# A nanobody against a helical surface of a GYD domain protein

The target, a GYD domain-containing protein from Pseudomonadota: MSYVTVSNWNLESWDDSMLGIAQDKFVPMIQALGATTVSMVRTGDLSMMVVTHYPDGETAKIAAEKISEIRSEAAAEFSMSLVSVQAGEVLASG

The starting nanobody, numbered sequentially rather than by an antibody scheme: QVQLQESGGGLVQAGGSLRLSCAASGSDFIFNSLGWYRQAPGKEREFVAGITLFDKIKYADSVKGRFTISRDNAKNTVYLQMNSLKPEDTAVYYCAVRGLRPGPIVLDDESEYDYWGQGTQVTVSS

Structure prediction before any mutation:
């Protein structure tokens, strides 16, 4: 069964270069860990959500430690704060 | 187990240019931060340039405007383009790799780097 993680972030400031960094660095890094899709979604002036699909929960579990390290370094480099993480199996989709 | 191989060093006249390359193997290169350091005879090794996994860049003041660091993740290679070379740039140049780990990245602290290349000699004649 496919598996999804959702992380929510607050930013201290928005920089237009963030879109390029997200597309050129963050998305490929997460995909290299086995994600099938990665969506980085602006949810407010200084907030965003990252939605990551994996083919199964085992792939997500294996990726989790390195994802946590990426989050820690990104938080320090871009003055971002992780607000929450939720994850689960996909029960239905279309 | 990371292995680093520098190339591109040599003898060049003052005002000339060289491009150093450092090919990395045995690492997840996309997750690495990279640095170039140099050491002249009888001197301590000093920071030249660094680039994080997020492509944030730092240069030593002595090379700013003359040297350019870049990386090619598809080739697992970091580069140092050195222009307007001076006799003072004569040194052995080392590339270095920092693995992914929690905390801020400090490019100009050599204790941050886990693996080092063997070095390549750059000699600038007047």

The site lay on target helices, where Phe26, Met29, Leu33, Ile70 and Phe78 formed a hydrophobic patch bordered by Lys25, Lys66, Glu69, Glu73 and Glu77. Nothing was tested at the bench, so all structures and binding effects here are computed predictions. Each variant was built on the current lead, the best design up to that point.

## Around the hydrophobic patch

The first variant was I30T/L53M. Binder Ile30, in CDR1, had rested against target Pro28 and Met29, and Leu53, in CDR2, against Met29. The variant was predicted to bind worse than the starting design. It could not be placed reliably; a polar threonine or a more flexible methionine may have covered Met29 less well.

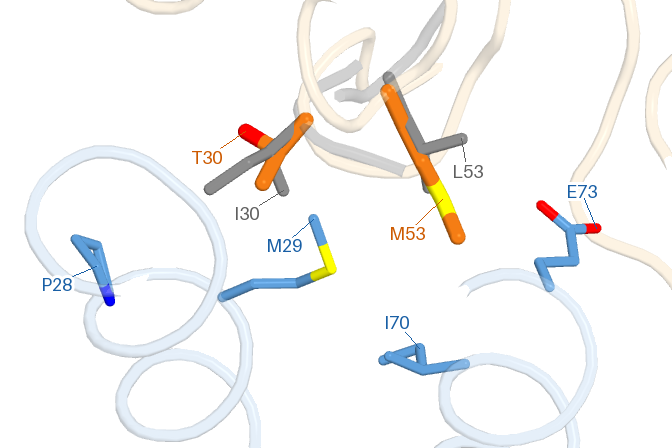
I30T/L53M near target Pro28, Met29, Ile70 and Glu73, with old side chains gray, new ones orange and target residues blue. Each close-up shows one of several predicted models, with close polar atoms joined by dashes; the text goes by what most predictions agree on, which may be fewer bonds.

G103F/P104W altered CDR3, where Gly103 had grazed target Ser72 and Glu73, and Pro104 had brushed Ala76. With these changes, predicted binding weakened. No dependable pose emerged, perhaps because bulky rings in place of glycine and proline reshaped the loop.

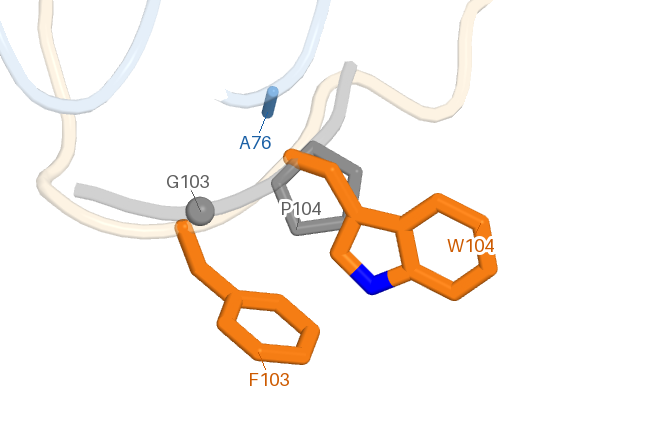
G103F/P104W beside target Ala76.

In K56R/L100F/I105F, binder Lys56 had hydrogen-bonded to the backbone of target Glu77 and leaned on Phe78. Leu100 had nestled among target Lys66, Glu69, Ile70 and Glu73, and Ile105 had lain against Glu73. The modelled hold became looser. The pose was uncertain, and any of these larger side chains could have crowded the interface.

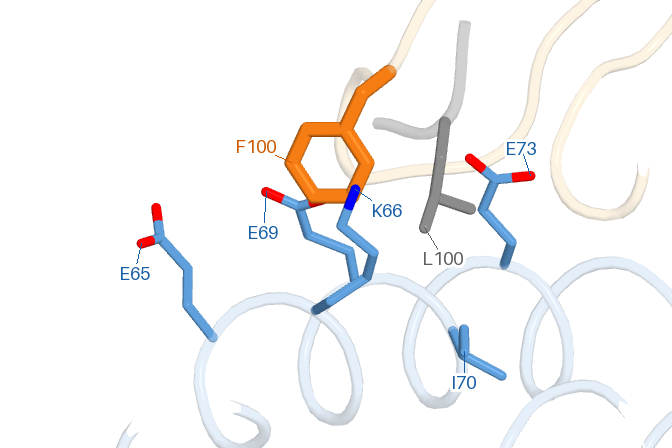
L100F laid onto the earlier pose, with target Glu65, Lys66, Glu69, Ile70 and Glu73.

F54S/L100T/R101L replaced Leu100 again, along with Arg101, whose backbone had hydrogen-bonded to target Glu73, and Phe54, which had sat among target Phe26, Met29, Glu73, Ala74, Glu77 and Phe78. The prediction put it below the current lead. It found no convincing placement, plausibly because small polar residues gave up much of the hydrophobic contact.

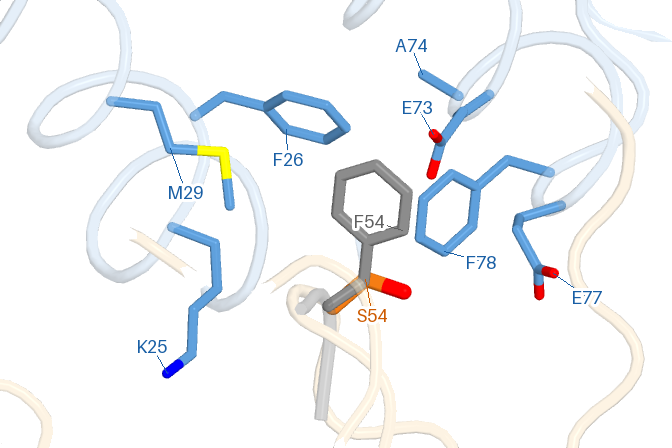
F54S laid onto the earlier pose, with target Phe26, Met29, Glu77 and Phe78.

## The CDR3 backbone at target Glu73

R101N/P102G changed Arg101, with its backbone bond to Glu73, and Pro102, which had only skimmed target Glu69, Ser72 and Glu73. Predicted binding improved greatly, and this became the current lead. Asn101 kept the backbone bond and Gly102 added another to Glu73, although binder Phe31 lost touch with target Lys66. Glycine has the amide hydrogen that proline lacks, a likely source of the gain, but neither change was tested alone.

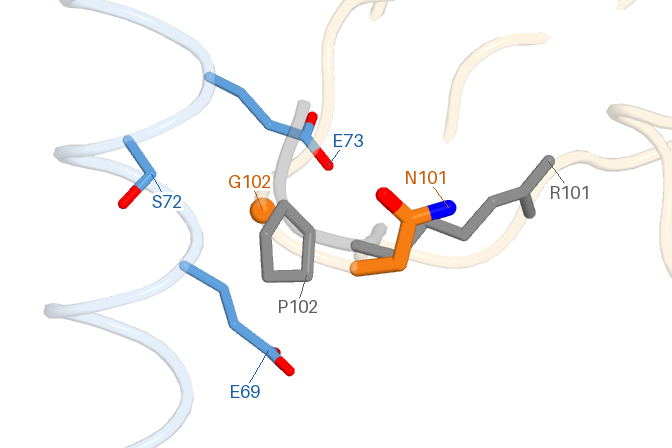
R101N/P102G beside target Glu69, Ser72 and Glu73.

## Side chains along the target helices

F54L/R98Y/L100G changed Phe54 in the hydrophobic patch, Leu100 against target Ile70, and Arg98, which had formed a salt bridge with target Glu73. The computed hold was far looser. No pose was trustworthy; losing a ring, a charge pair and a leucine together probably removed too much support.

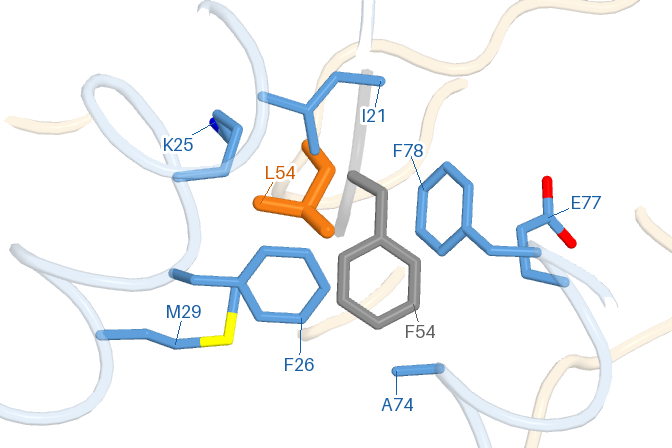
F54L laid onto the earlier pose, with target Phe26, Met29 and Phe78.

F31Y/L100V shortened Leu100 and added a hydroxyl to Phe31, which had lain across target Met29, Leu33 and Ile70. It was predicted to bind worse than the current lead. Yet both residues kept their partners, and Tyr31 gained a hydrogen bond to the Met29 backbone. The contacts did not explain the loss, though valine may have filled the space less fully.

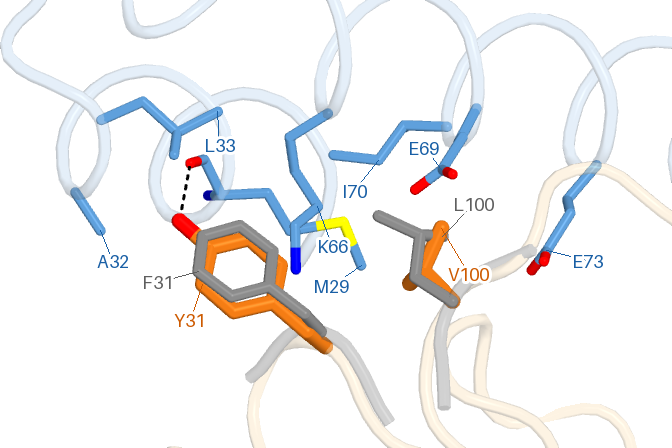
F31Y/L100V among target Met29, Leu33, Lys66 and Ile70.

F54Y/D55E extended Phe54 in the patch and Asp55, which had lain against target Lys25 and formed a salt bridge with it. Modelled binding weakened sharply. The binder could not be positioned with confidence. Burying a hydroxyl may have been costly, or the longer acid may have met Lys25 poorly.

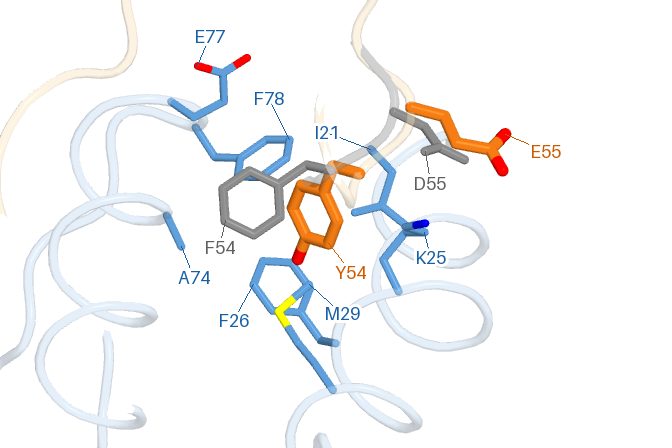
F54Y/D55E laid onto the earlier pose, with target Lys25, Phe26, Met29 and Phe78.

I30P/F31M replaced the CDR1 pair that had covered target Pro28, Met29, Leu33 and Ile70. The predicted grip was much looser. The pose shifted, leaving Pro30 just reaching target Glu69 and Met31 without a lasting partner. Binder Ser33 and Thr52 gained hydrogen bonds to target Glu73 and Glu77, respectively, but Lys56 left Phe78, and Leu100 left Lys66 and Ile70. The original pair probably helped set the binder's orientation.

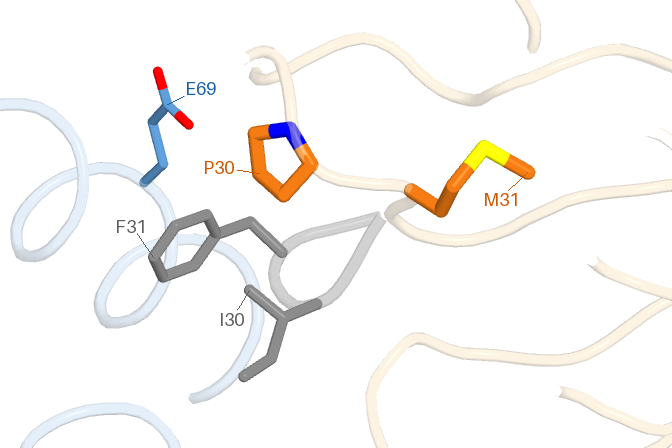
I30P/F31M near target Glu69, with the old binder laid onto the new pose.

I30L/L100F revisited Ile30, against target Pro28 and Met29, and Leu100, between target Lys66 and Glu73. The prediction ranked it far below the current lead. No reliable pose was found. Both positions stayed hydrophobic, which suggested that shape mattered at one or both.

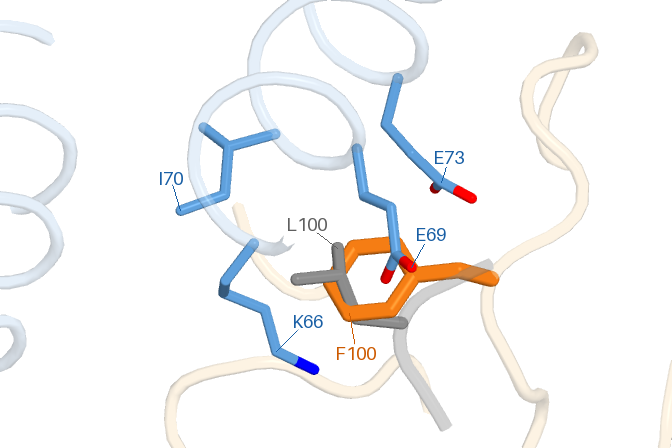
L100F with target Lys66, Glu69, Ile70 and Glu73.

L53N/L100Y/G103Y changed Leu53 on target Met29, Leu100 on Ile70 and its neighbors, and Gly103, which had lightly touched Glu73. Computed binding fell steeply. The placement was again uncertain; an amide against methionine or aromatic bulk in CDR3 could have been responsible.

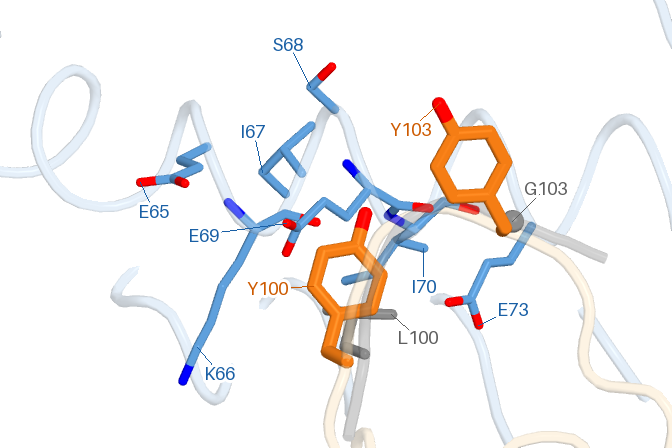
L100Y/G103Y laid onto the earlier pose, with target Lys66, Glu69, Ile70 and Glu73.

L100D changed only the leucine seated among target Lys66, Glu69, Ile70 and Glu73. The modelled hold was far looser. Asp100 made no persistent contact, and binder Asn101 and Gly102 both lost their backbone bonds to Glu73. New contacts from binder Thr52 to Glu77, Leu53 to Glu73 and Pro104 to Ala76 did not compensate. Aspartate was probably repelled by the glutamates, and the leucine's fit seemed to have steadied the neighboring backbone.

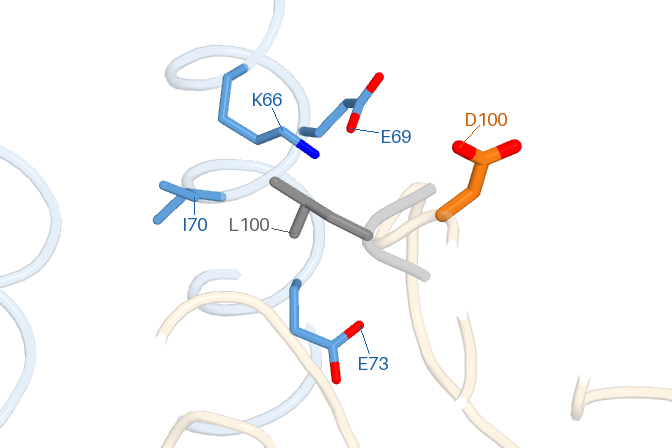
L100D with target Lys66, Glu69, Ile70 and Glu73.

## The acidic edge and the CDR3 turn

G103R replaced the glycine that had grazed target Glu73. It was predicted to bind better than the current lead and was carried forward. Arg103 itself still only grazed Glu73, but binder Thr52 now lay against target Glu77 and hydrogen-bonded to it, and Pro104 settled on Ala76. The benefit may have been indirect, through loop shape or long-range attraction to this acidic surface.

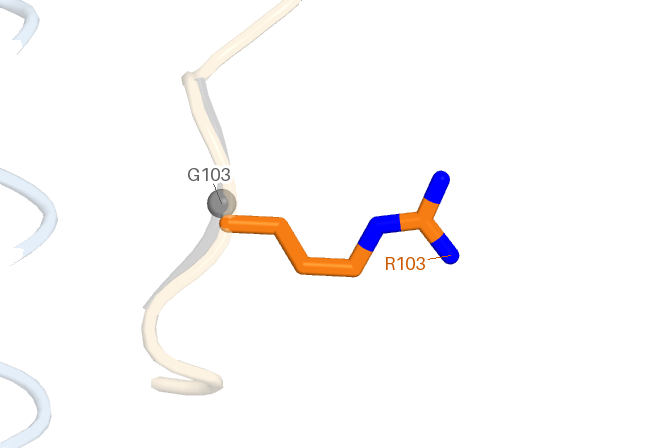
G103R, with no target residue close enough to be drawn.

In K56N/G99L/E112D, binder Lys56 had bonded to the backbone of target Glu77 and rested on Glu77 and Phe78, while Gly99 and Glu112 had no regular partners. Predicted binding improved, making this the current lead. Asn56 hydrogen-bonded to Glu77 and stayed against it, giving up Phe78, and binder Asp28 formed a salt bridge with target Lys66, as it had at the start. Leu99 and Asp112 made no stable contact. A compact amide may have suited Glu77, but the credit could not be divided.

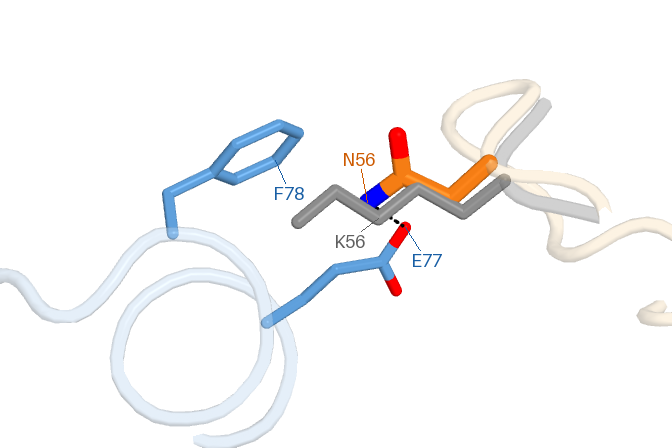
K56N beside target Glu77 and Phe78.

N101R/G102R replaced both residues whose backbones had bonded to target Glu73. The computed hold became much looser. Arg102 formed a salt bridge with target Glu65, hydrogen-bonded to Ser68 and lay against Glu69, while Arg101 only brushed Glu69 and Glu73. Both backbone bonds disappeared, as did the binder's Asp28 salt bridge. Since Arg101 had made its backbone bond in the starting design, the large side chain at 102 was the likelier disruption.

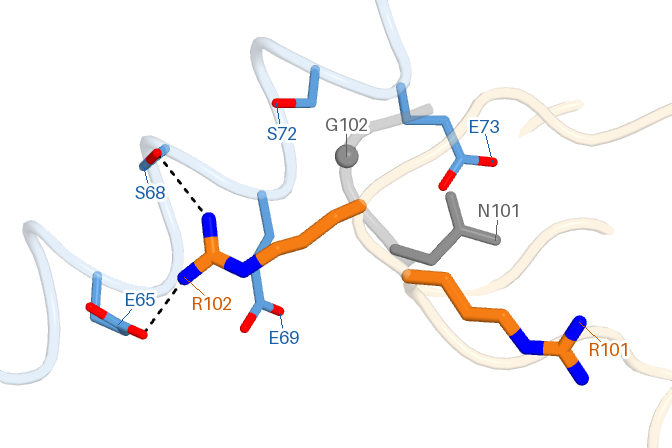
N101R/G102R with target Glu65, Ser68, Glu69 and Glu73.

G102S/R103G changed Gly102, bonded to target Glu73, and Arg103, which had just reached it. The variant was predicted to bind far worse than the current lead. Ser102 lost the bond and only skimmed target Glu69 and Ser72, while Gly103 still grazed Glu73. Binder Asp28 lost Lys66, Phe54 lost Ile70, and Pro104 lost Ala76. Serine has an amide hydrogen too, so the turn may have needed glycine's flexibility, although reversing G103R probably contributed.

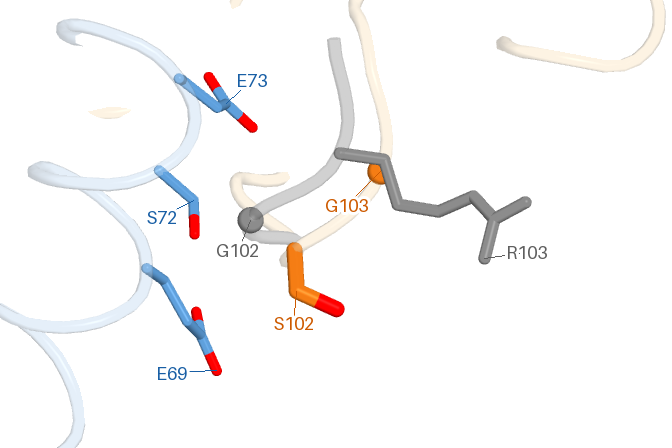
G102S/R103G beside target Glu69, Ser72 and Glu73.

## What the target wants from a binder

The best design carried K56N/G99L/R101N/P102G/G103R/E112D. It had a confidently modelled interface and was predicted to bind far better than the start.

Its sequence: QVQLQESGGGLVQAGGSLRLSCAASGSDFIFNSLGWYRQAPGKEREFVAGITLFDNIKYADSVKGRFTISRDNAKNTVYLQMNSLKPEDTAVYYCAVRLLNGRPIVLDDESDYDYWGQGTQVTVSS

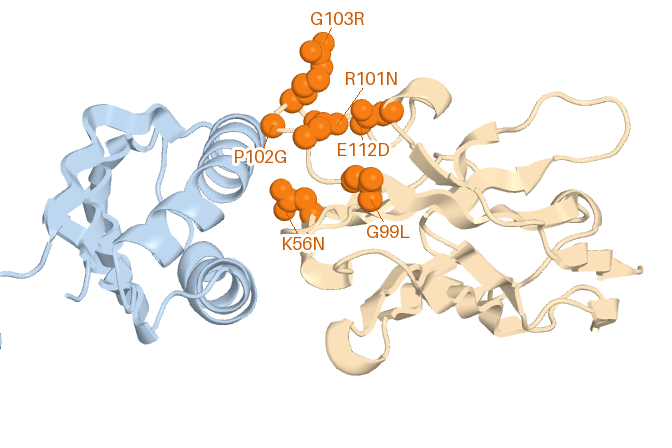
The final complex, with the target pale blue, the binder pale orange and side chains that differ from the start as orange spheres.

The predictions favored keeping the binder's hydrophobic set: phenylalanines at 31 and 54 and branched aliphatic residues at 30 and 53, all around target Met29, with leucine at 100 against Ile70. Every variant altering these lost ground, though only Leu100 was changed alone.

They also favored a CDR3 backbone able to hydrogen-bond to target Glu73, with Asn101 and especially a flexible Gly102, followed by Arg103. Small polar residues, Thr52 and Asn56, suited target Glu77. Binder Asp28, Asp55 and Arg98 supplied opposite charges for target Lys66, Lys25 and Glu73, respectively, while framework Arg71 remained near the like-charged Lys25, an untested liability.

The predictions argued against an acid at binder position 100 and, less directly, against aromatic bulk in CDR3 or any side chain at 102. New polar contacts did not pay when they came at the expense of hydrophobic fit or the backbone bonds to Glu73.